Researcher: The target is large ribosomal subunit protein eL31 from Aeropyrum pernix: MPSEGTWVYVVNLRRVYWGRRTRRAIRAVRMVREFVRRHTKADEVVIDNELNNYIWSRSREKPPARVKIIVSIREEEPEEGGERIRKAVVRLAGRKLRPGRYKG

The starting binder is an antibody Fv: VH: QVQLQQSGPRLVRPSQTLSLTCAISGDSVSSDSAAWSWIRQSPSRGLEWLGRTYYRSDWYNDYAVSVKSRITVNPDTSRNQFTLQLNSVTPEDTALYYCARHDYDSFGYYFDYWGQGTLVTVSS VL: QSALTQPASVSGSPGQSITISCTGTSSDVGGWNYVSWYQQHPDKAPKVLLYEVSNRPSGVSSRFSGSKSGNTASLTISGLQAEDQADYHCSSYTYDSTYVFGGGTKLTVL

Computed backbone of the complex, before any changes:
């Protein structure tokens, strides 16, 4: 069970090139979201604008084959006593960061 | 080490366009490990982030909702600087304007270098 | 809606500890771990004291510490000194990929 914290991952997006060209960037963002859900058990995944812009940067048909991301996991208390949710916030990682777990 | 250099005070009339320039040394405006922001400060509103420009395989911007309809932030790679353009100014745009860098390679996504500030007065 | 709420002023005597609060929402202070604190002396640009809630950049005294609980972040200054007299601002990244600041807190050293 993953705790709260921050992780750096590299996500392989190469499989989006196996499908239709016009949907590659859309599928790449979906792959990132699904990767994060699988690895963190997050209920919600928020993608930062910088990461989204990077994936779309050349065109919807030419997303990057790999993307390095920073994932921050927090459990939020609901406003009025609903269930606690696990929220993942995902940013584009700078090129100097190494994959792995970082403190939160 | 990074330094951000701003020009001196501006006096602008209402409805005109404010233009400011921030020159960068010790880093590149096109660095993919940084982003370049404009922040203003007034007694009534304190510090207020206005927007940024950054390069991630292409150029992008994010703008504060309050000024999104009037603001443009542009890089100038040949002079290693970035600019603020704020259209249709009113006296409420009177403030001390800062440019600032935020370091993208650390987790501490914060403003690590600031310019000296440019006082802008919008006088009716 | 000022984005983040700080007390307008705080004061303390040399040697004491003081704490400045910064309250936001679940989509900024509570949602991200990207809360920063800035010190600003008169006629000077702000200077970063803390980032990511509690981390100090190189050169910042260990007298400055930070924490967060829920939607409220706190800056604590221990061993208060005269040069600590300044304005203090908190900031947070938001889910909209923007930044918000608190209204600022004027610290007076008595």
């Amino acid at each position: 069970m993953p705790s709260e914290g921050t992780w750096v991952y590299v996500v392989n997006l190469r499989r989006v090139y196996w499908g239709r060209r016009t949907r590659r960037a859309i599928r790449a963002v979906r792959m990132v979201r699904e990767f994060v859900r699988r690895h963190t058990k997050a209920d919600e995944v928020v993608i930062d604008n910088e990461l989204n812009n990077y994936i779309w940067s050349r065109s919807r048909e030419k997303p990057p084959a790999r993307v390095k991301i920073i994932v921050s996991i927090r459990e939020e208390e609901p406003e009025e006593g609903g269930e606690r949710i696990r929220k993942a916030v995902v940013r584009l990682a700078g090129r100097k960061l190494r994959p792995g777990r970082y403190k939160g | 080490q990074v330094q951000l250099q701003q020009s001196g005070p501006r006096l602008v009339r209402p409805s005109q366009t404010l233009s400011l320039t921030c020159a960068i040394s010790g880093d590149s405006v096109s660095s993919d490990s940084a982003a370049w922001s404009w922040i203003r400060q007034s007694p009534s509103r304190g510090l207020e982030w206005l927007g940024r420009t950054y390069y991630r395989s292409d150029w992008y911007n994010d703008y504060a909702v309050s000024v999104k309809s009037r603001i443009t932030v542009n890089p100038d790679t040949s002079r290693n600087q970035f600019t603020l353009q704020l259209n249709s100014v009113t006296p409420e745009d009177t403030a001390l304007y800062y440019c600032a860098r935020h370091d993208y390679d650390s987790f501490g996504y914060y403003f690590d270098y600031w310019g000296q500030g440019t006082l802008v007065t919008v006088s009716s | 809606q000022s984005a983040l709420t700080q007390p307008a002023s705080v004061s303390g005597s040399p040697g004491q500890s003081i704490t400045i609060s910064c309250t936001g929402t679940s989509s900024d202070v509570g949602g991200w771990n990207y809360v920063s604190w800035y010190q600003q002396h008169p006629d000077k640009a702000p200077k970063v004291l803390l980032y990511e809630v509690s981390n100090r950049p190189s050169g910042v005294s260990s007298r400055f510490s930070g924490s967060k609980s829920g939607n409220t972040a706190s800056l604590t200054i221990s061993g208060l000194q005269a040069e600590d007299q300044a304005d203090y601002h908190c900031s947070s990244y938001t889910y909209d990929s923007t930044y918000v600041f608190g209204g600022g807190t004027k610290l007076t050293v008595l």

Where do they meet?

Modeller: All structures and binding effects here are computed, and however plausible, none is measured. Numbering is sequential along each chain; binder residues carry VH or VL, and the rest are the target's. VH covers helix residues Glu50 and Asn53 and the loop around Arg95. VL meets Asp48 and strand residues including Val89 and Arg91.

Researcher: Each step changes the best design so far, the parent. What comes of VL G31S with VL Y99W?

Modeller: Predicted affinity holds level, so the parent stays. VL Ser31 in CDR-L1 hydrogen-bonds to Glu76 and Lys87, where glycine only grazed Arg74 and Val89. VH Arg56 loses its salt bridge to Glu50, which may offset that gain.

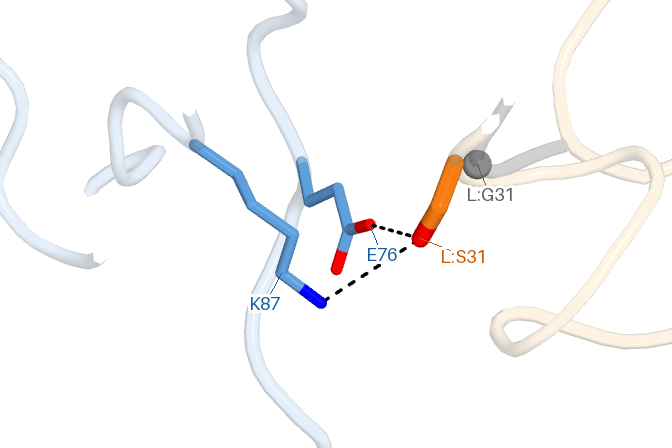
VL G31S beside target Glu76 and Lys87, with the old side chain gray, the new orange and target residues blue. Each close-up shows one of several predicted models, with close polar atoms joined by dashes; the text goes by what most predictions agree on, which may be fewer bonds.

Researcher: And VL Y99W alone?

Modeller: Predicted affinity rises slightly, making this the parent. Neither ring at this CDR-L3 position keeps contact with the target, so the effect is presumably indirect. Hydrogen bonds appear from VH Tyr104 to Glu50 and VL Asn33 to Ser72.

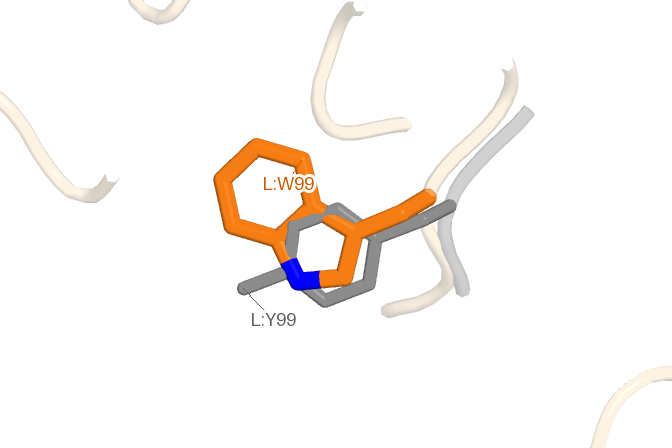
VL Y99W, with no target residue near enough to draw.

Researcher: What about VH S106E, VL N33D and VL S36T?

Modeller: Predicted affinity is about unchanged, and none is kept. VL Asp33 trades the Ser72 hydrogen bond for a salt bridge with Arg74. VH Glu106 bonds to Arg91 through its backbone, which needs no acidic side chain, and VL Thr36 makes no lasting contact.

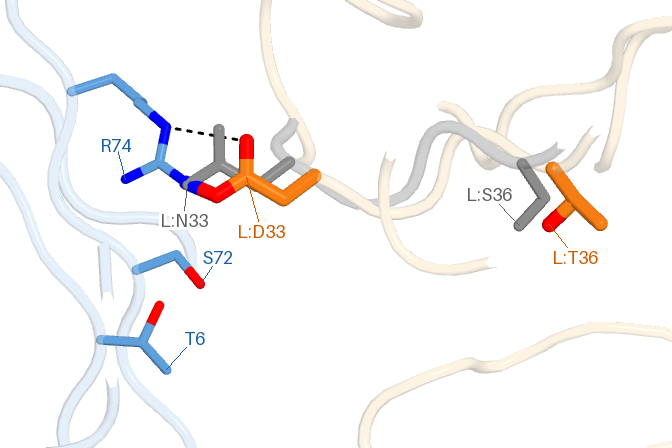
VL N33D and S36T with target Thr6, Ser72 and Arg74.

Researcher: VH S106Y with the reversal VL W99Y?

Modeller: The parent stands, as predicted affinity hardly moves. In CDR-H3, serine only brushed Arg91; VH Tyr106 makes a backbone hydrogen bond to it and rests against Leu97. Removing VL Trp99 may cancel any benefit.

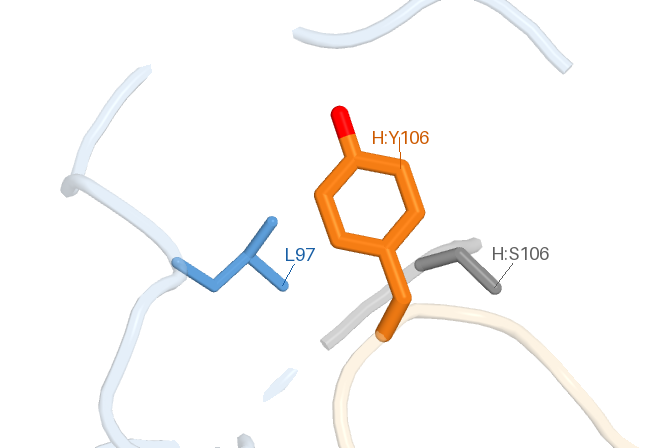
VH S106Y with target Leu97.

Researcher: How do VL W32Y, N33D, S36T and E52Y fare together?

Modeller: They bring a slight rise in predicted affinity and all carry forward. VL Tyr52 in CDR-L2 hydrogen-bonds to Thr6 and lies against Lys103, where glutamate scarcely reached the target. VL Asp33 pairs with Arg74, and VL Tyr32 keeps the Val89 contact. The new CDR-L2 ring plausibly helps, but this step doesn't isolate it.

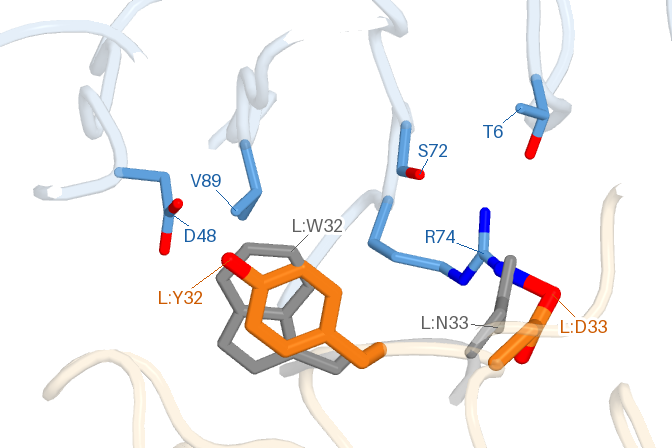
VL N33D and W32Y with target Thr6, Asp48, Ser72, Arg74 and Val89.

Researcher: What follows from VH D58K, VL Y32W and VL D96Y?

Modeller: Predicted affinity rises a little, giving a new parent. The restored VL Trp32 spans Asp48, Val89 and Arg91, whereas the smaller tyrosine covered only Val89. VH Lys58 reaches target Ser57, which aspartate did not, and VL Tyr96 has no stable contact. Broader packing may explain the gain.

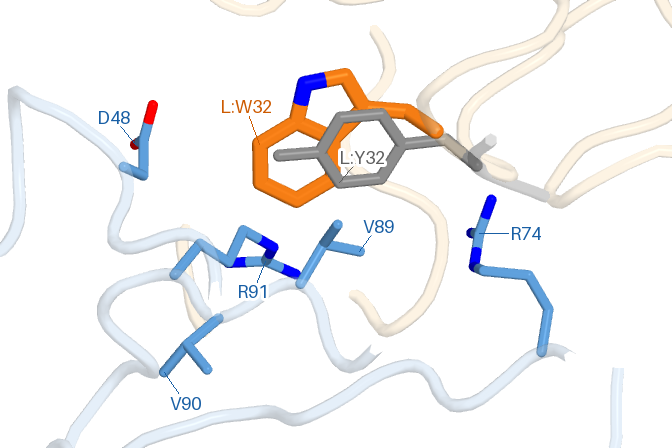
VL Y32W with target Asp48, Arg74, Val89, Val90 and Arg91.

Researcher: And VH R56Y with VL Y96S?

Modeller: There is no real shift in predicted affinity, so both are dropped. VH Tyr56 in CDR-H2 keeps arginine's contacts with target Tyr54 and Leu92, adding Arg95 and a hydrogen bond to the Ala93 backbone. However, VH Tyr60 and VH Asp105 lose bonds to the target's backbone, possibly evening the exchange.

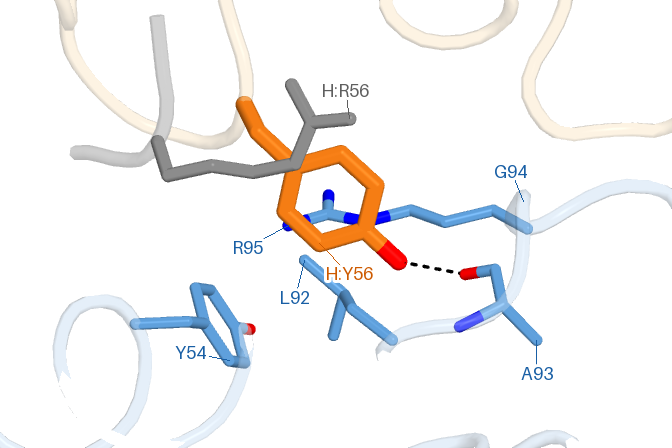
VH R56Y with target Tyr54 and Leu92 through Arg95.

Researcher: What does VL W32K do?

Modeller: Predicted affinity falls sharply, and tryptophan stays. Lysine retains Val89 but loses Asp48 and Arg91, while neighboring hydrogen bonds to Arg74 and Lys87 disappear. A flexible, positive chain probably substitutes poorly for a ring so close to the target's arginines.

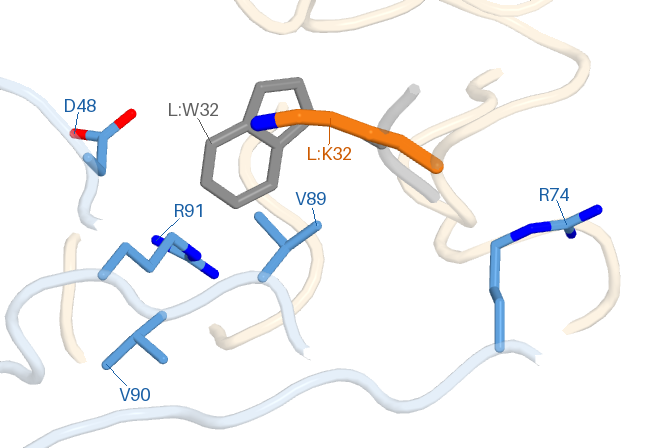
VL W32K with target Asp48, Arg74, Val89, Val90 and Arg91.

Researcher: VH H102Q with VL Y96S?

Modeller: Both join the parent, with a small rise in predicted affinity. VH position 102 has no consistent target contact before or after, and VL Ser96 merely skims Asn49. The contacts don't explain this result.

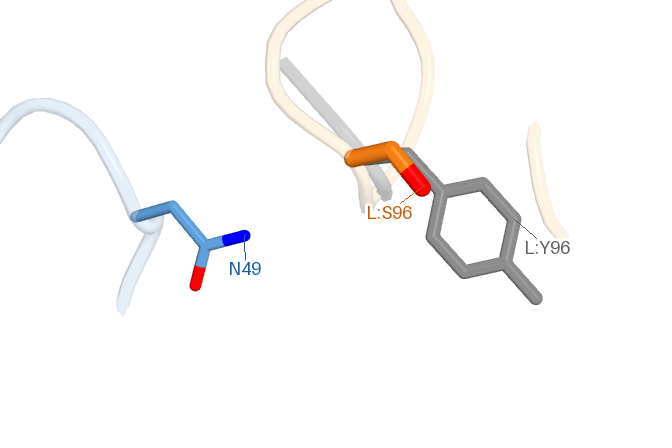
VL Y96S with target Asn49.

Researcher: How about VH S57D, R101K and Y109W?

Modeller: Predicted affinity rises slightly, and all three are kept. Where serine grazed target Tyr54, VH Asp57 forms a salt bridge with Arg58 and a hydrogen bond to target Ser57. VH Trp109 still lies against Arg91 but loses tyrosine's bond to Glu50. VH Lys101 has no regular target contact. Their contributions can't be separated.

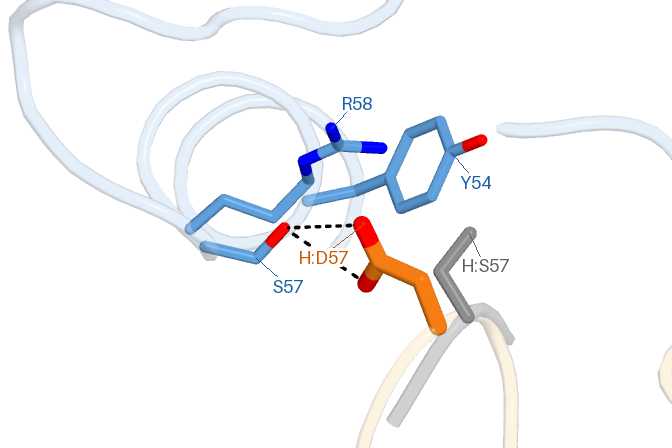
VH S57D with target Tyr54, Ser57 and Arg58.

Researcher: What happens with VH Y54R, VH S106Y and VL Y93R?

Modeller: A large fall in predicted affinity leaves the parent in place. The binder can't be positioned reliably, so its new contacts are unknown. In the parent, VH Tyr54 rests against Glu50, while VL Tyr93 both covers and hydrogen-bonds to Asp48. Losing those rings may cost more than opposite charges can repay.

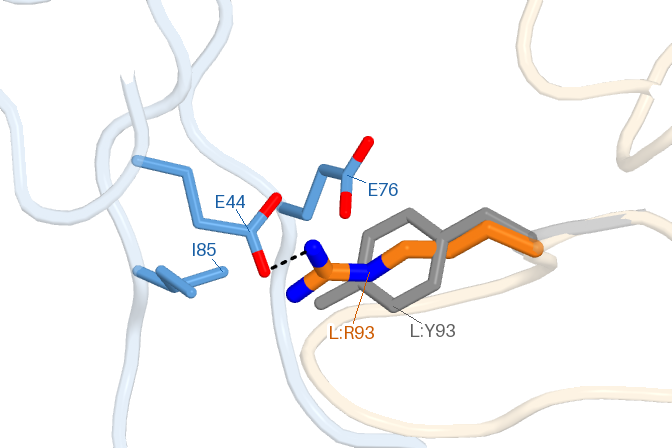
VL Y93R, with the old binder overlaid on the new pose, and target Glu44, Glu76 and Ile85.

Researcher: And VH D57E with VH Q102H?

Modeller: Predicted affinity stays much the same, and neither is adopted. VH Glu57 touches target Ser57 and Arg58 without aspartate's hydrogen bond or salt bridge, suggesting those bonds matter little. VH His102 makes no sustained contact.

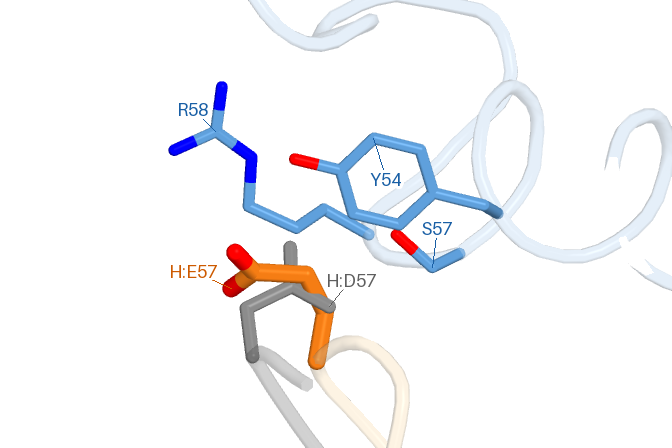
VH D57E with target Tyr54, Ser57 and Arg58.

Researcher: What of VH K58H, VL W32Y and VL Y93K?

Modeller: Predicted affinity falls steeply, so the parent remains. VL Lys93 gains salt bridges to Asp48 and Glu50 but gives up tyrosine's packing. VL Tyr32 hydrogen-bonds to Asp48 yet loses Arg91, and VH His58 adds contact with Arg58 as VH Asp57 loses its bridge there. Since VL Tyr32 was tolerated earlier, VL Lys93 is the likelier cause, though it isn't tested alone.

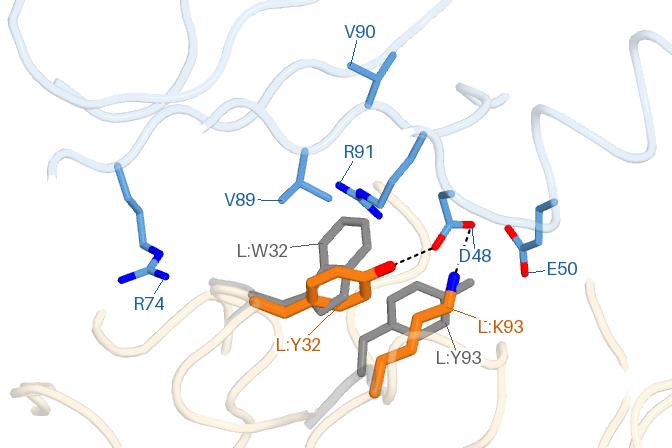
VL W32Y and Y93K with target Asp48, Glu50, Arg74 and Val89 through Arg91.

Researcher: And VH S31E, D57S and K101R with VL R56K?

Modeller: This becomes the parent, as predicted affinity rises slightly. VH Glu31 in CDR-H1 comes just within reach of Arg95, perhaps adding weak attraction. VH Ser57 gives up the Arg58 salt bridge, and the other changed positions hold no target contact. The contacts offer no clear explanation.

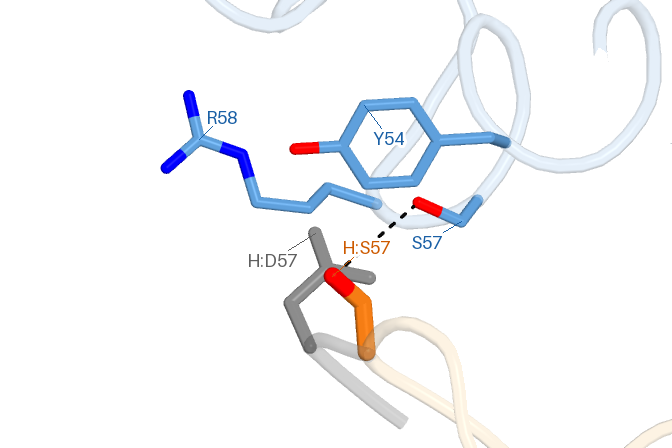
VH D57S with target Tyr54, Ser57 and Arg58.

Researcher: Which design is best overall?

Modeller: The one from that step: VH: QVQLQQSGPRLVRPSQTLSLTCAISGDSVSEDSAAWSWIRQSPSRGLEWLGRTYYRSKWYNDYAVSVKSRITVNPDTSRNQFTLQLNSVTPEDTALYYCARQDYDSFGWYFDYWGQGTLVTVSS VL: QSALTQPASVSGSPGQSITISCTGTSSDVGGWDYVTWYQQHPDKAPKVLLYYVSNKPSGVSSRFSGSKSGNTASLTISGLQAEDQADYHCSSYTYSSTWVFGGGTKLTVL

It carries VH S31E, D58K, H102Q and Y109W, and VL N33D, S36T, E52Y, R56K, D96S and Y99W. Small gains add up to a predicted affinity far above the start, with moderate confidence in the modelled interface.

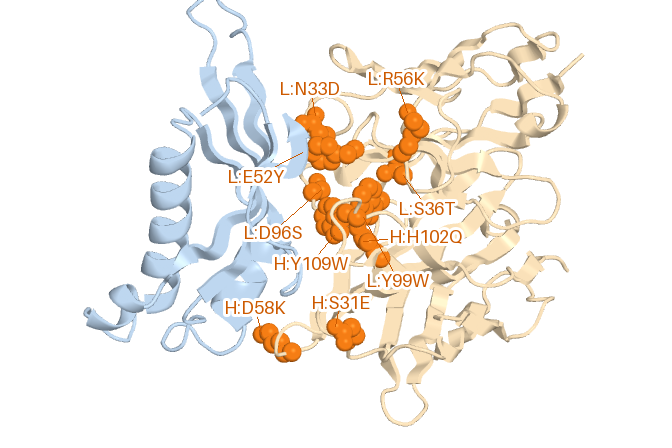
The final complex, with the target pale blue, the binder pale orange and side chains that differ from the start as orange spheres.

Researcher: So what does this target want from a binder?

Modeller: The predictions favor aromatic rings over Asp48, Val89 and Arg91. The clearest case is VL position 32, which suits tryptophan and tolerates tyrosine. VL Tyr93 supplies both packing and a hydrogen bond at Asp48, while VL Tyr34 and VH Trp109 lie against Arg91. VH Tyr54 and VH Tyr104 cover Glu50.

Around that center, the best model places acids by basic residues: VL Asp33 at Arg74, VH Asp32 at Arg95 and VH Asp105 along Lys96. VL Tyr52 and VH Phe107 add rings at Thr6. These roles rest on contacts or combined changes, whereas VL Trp99 helps slightly by itself, apparently indirectly.

The predictions argue against replacing the central rings with lysine or arginine, even beside the target's acids. A new salt bridge is no assurance of higher predicted affinity, especially when it costs aromatic packing.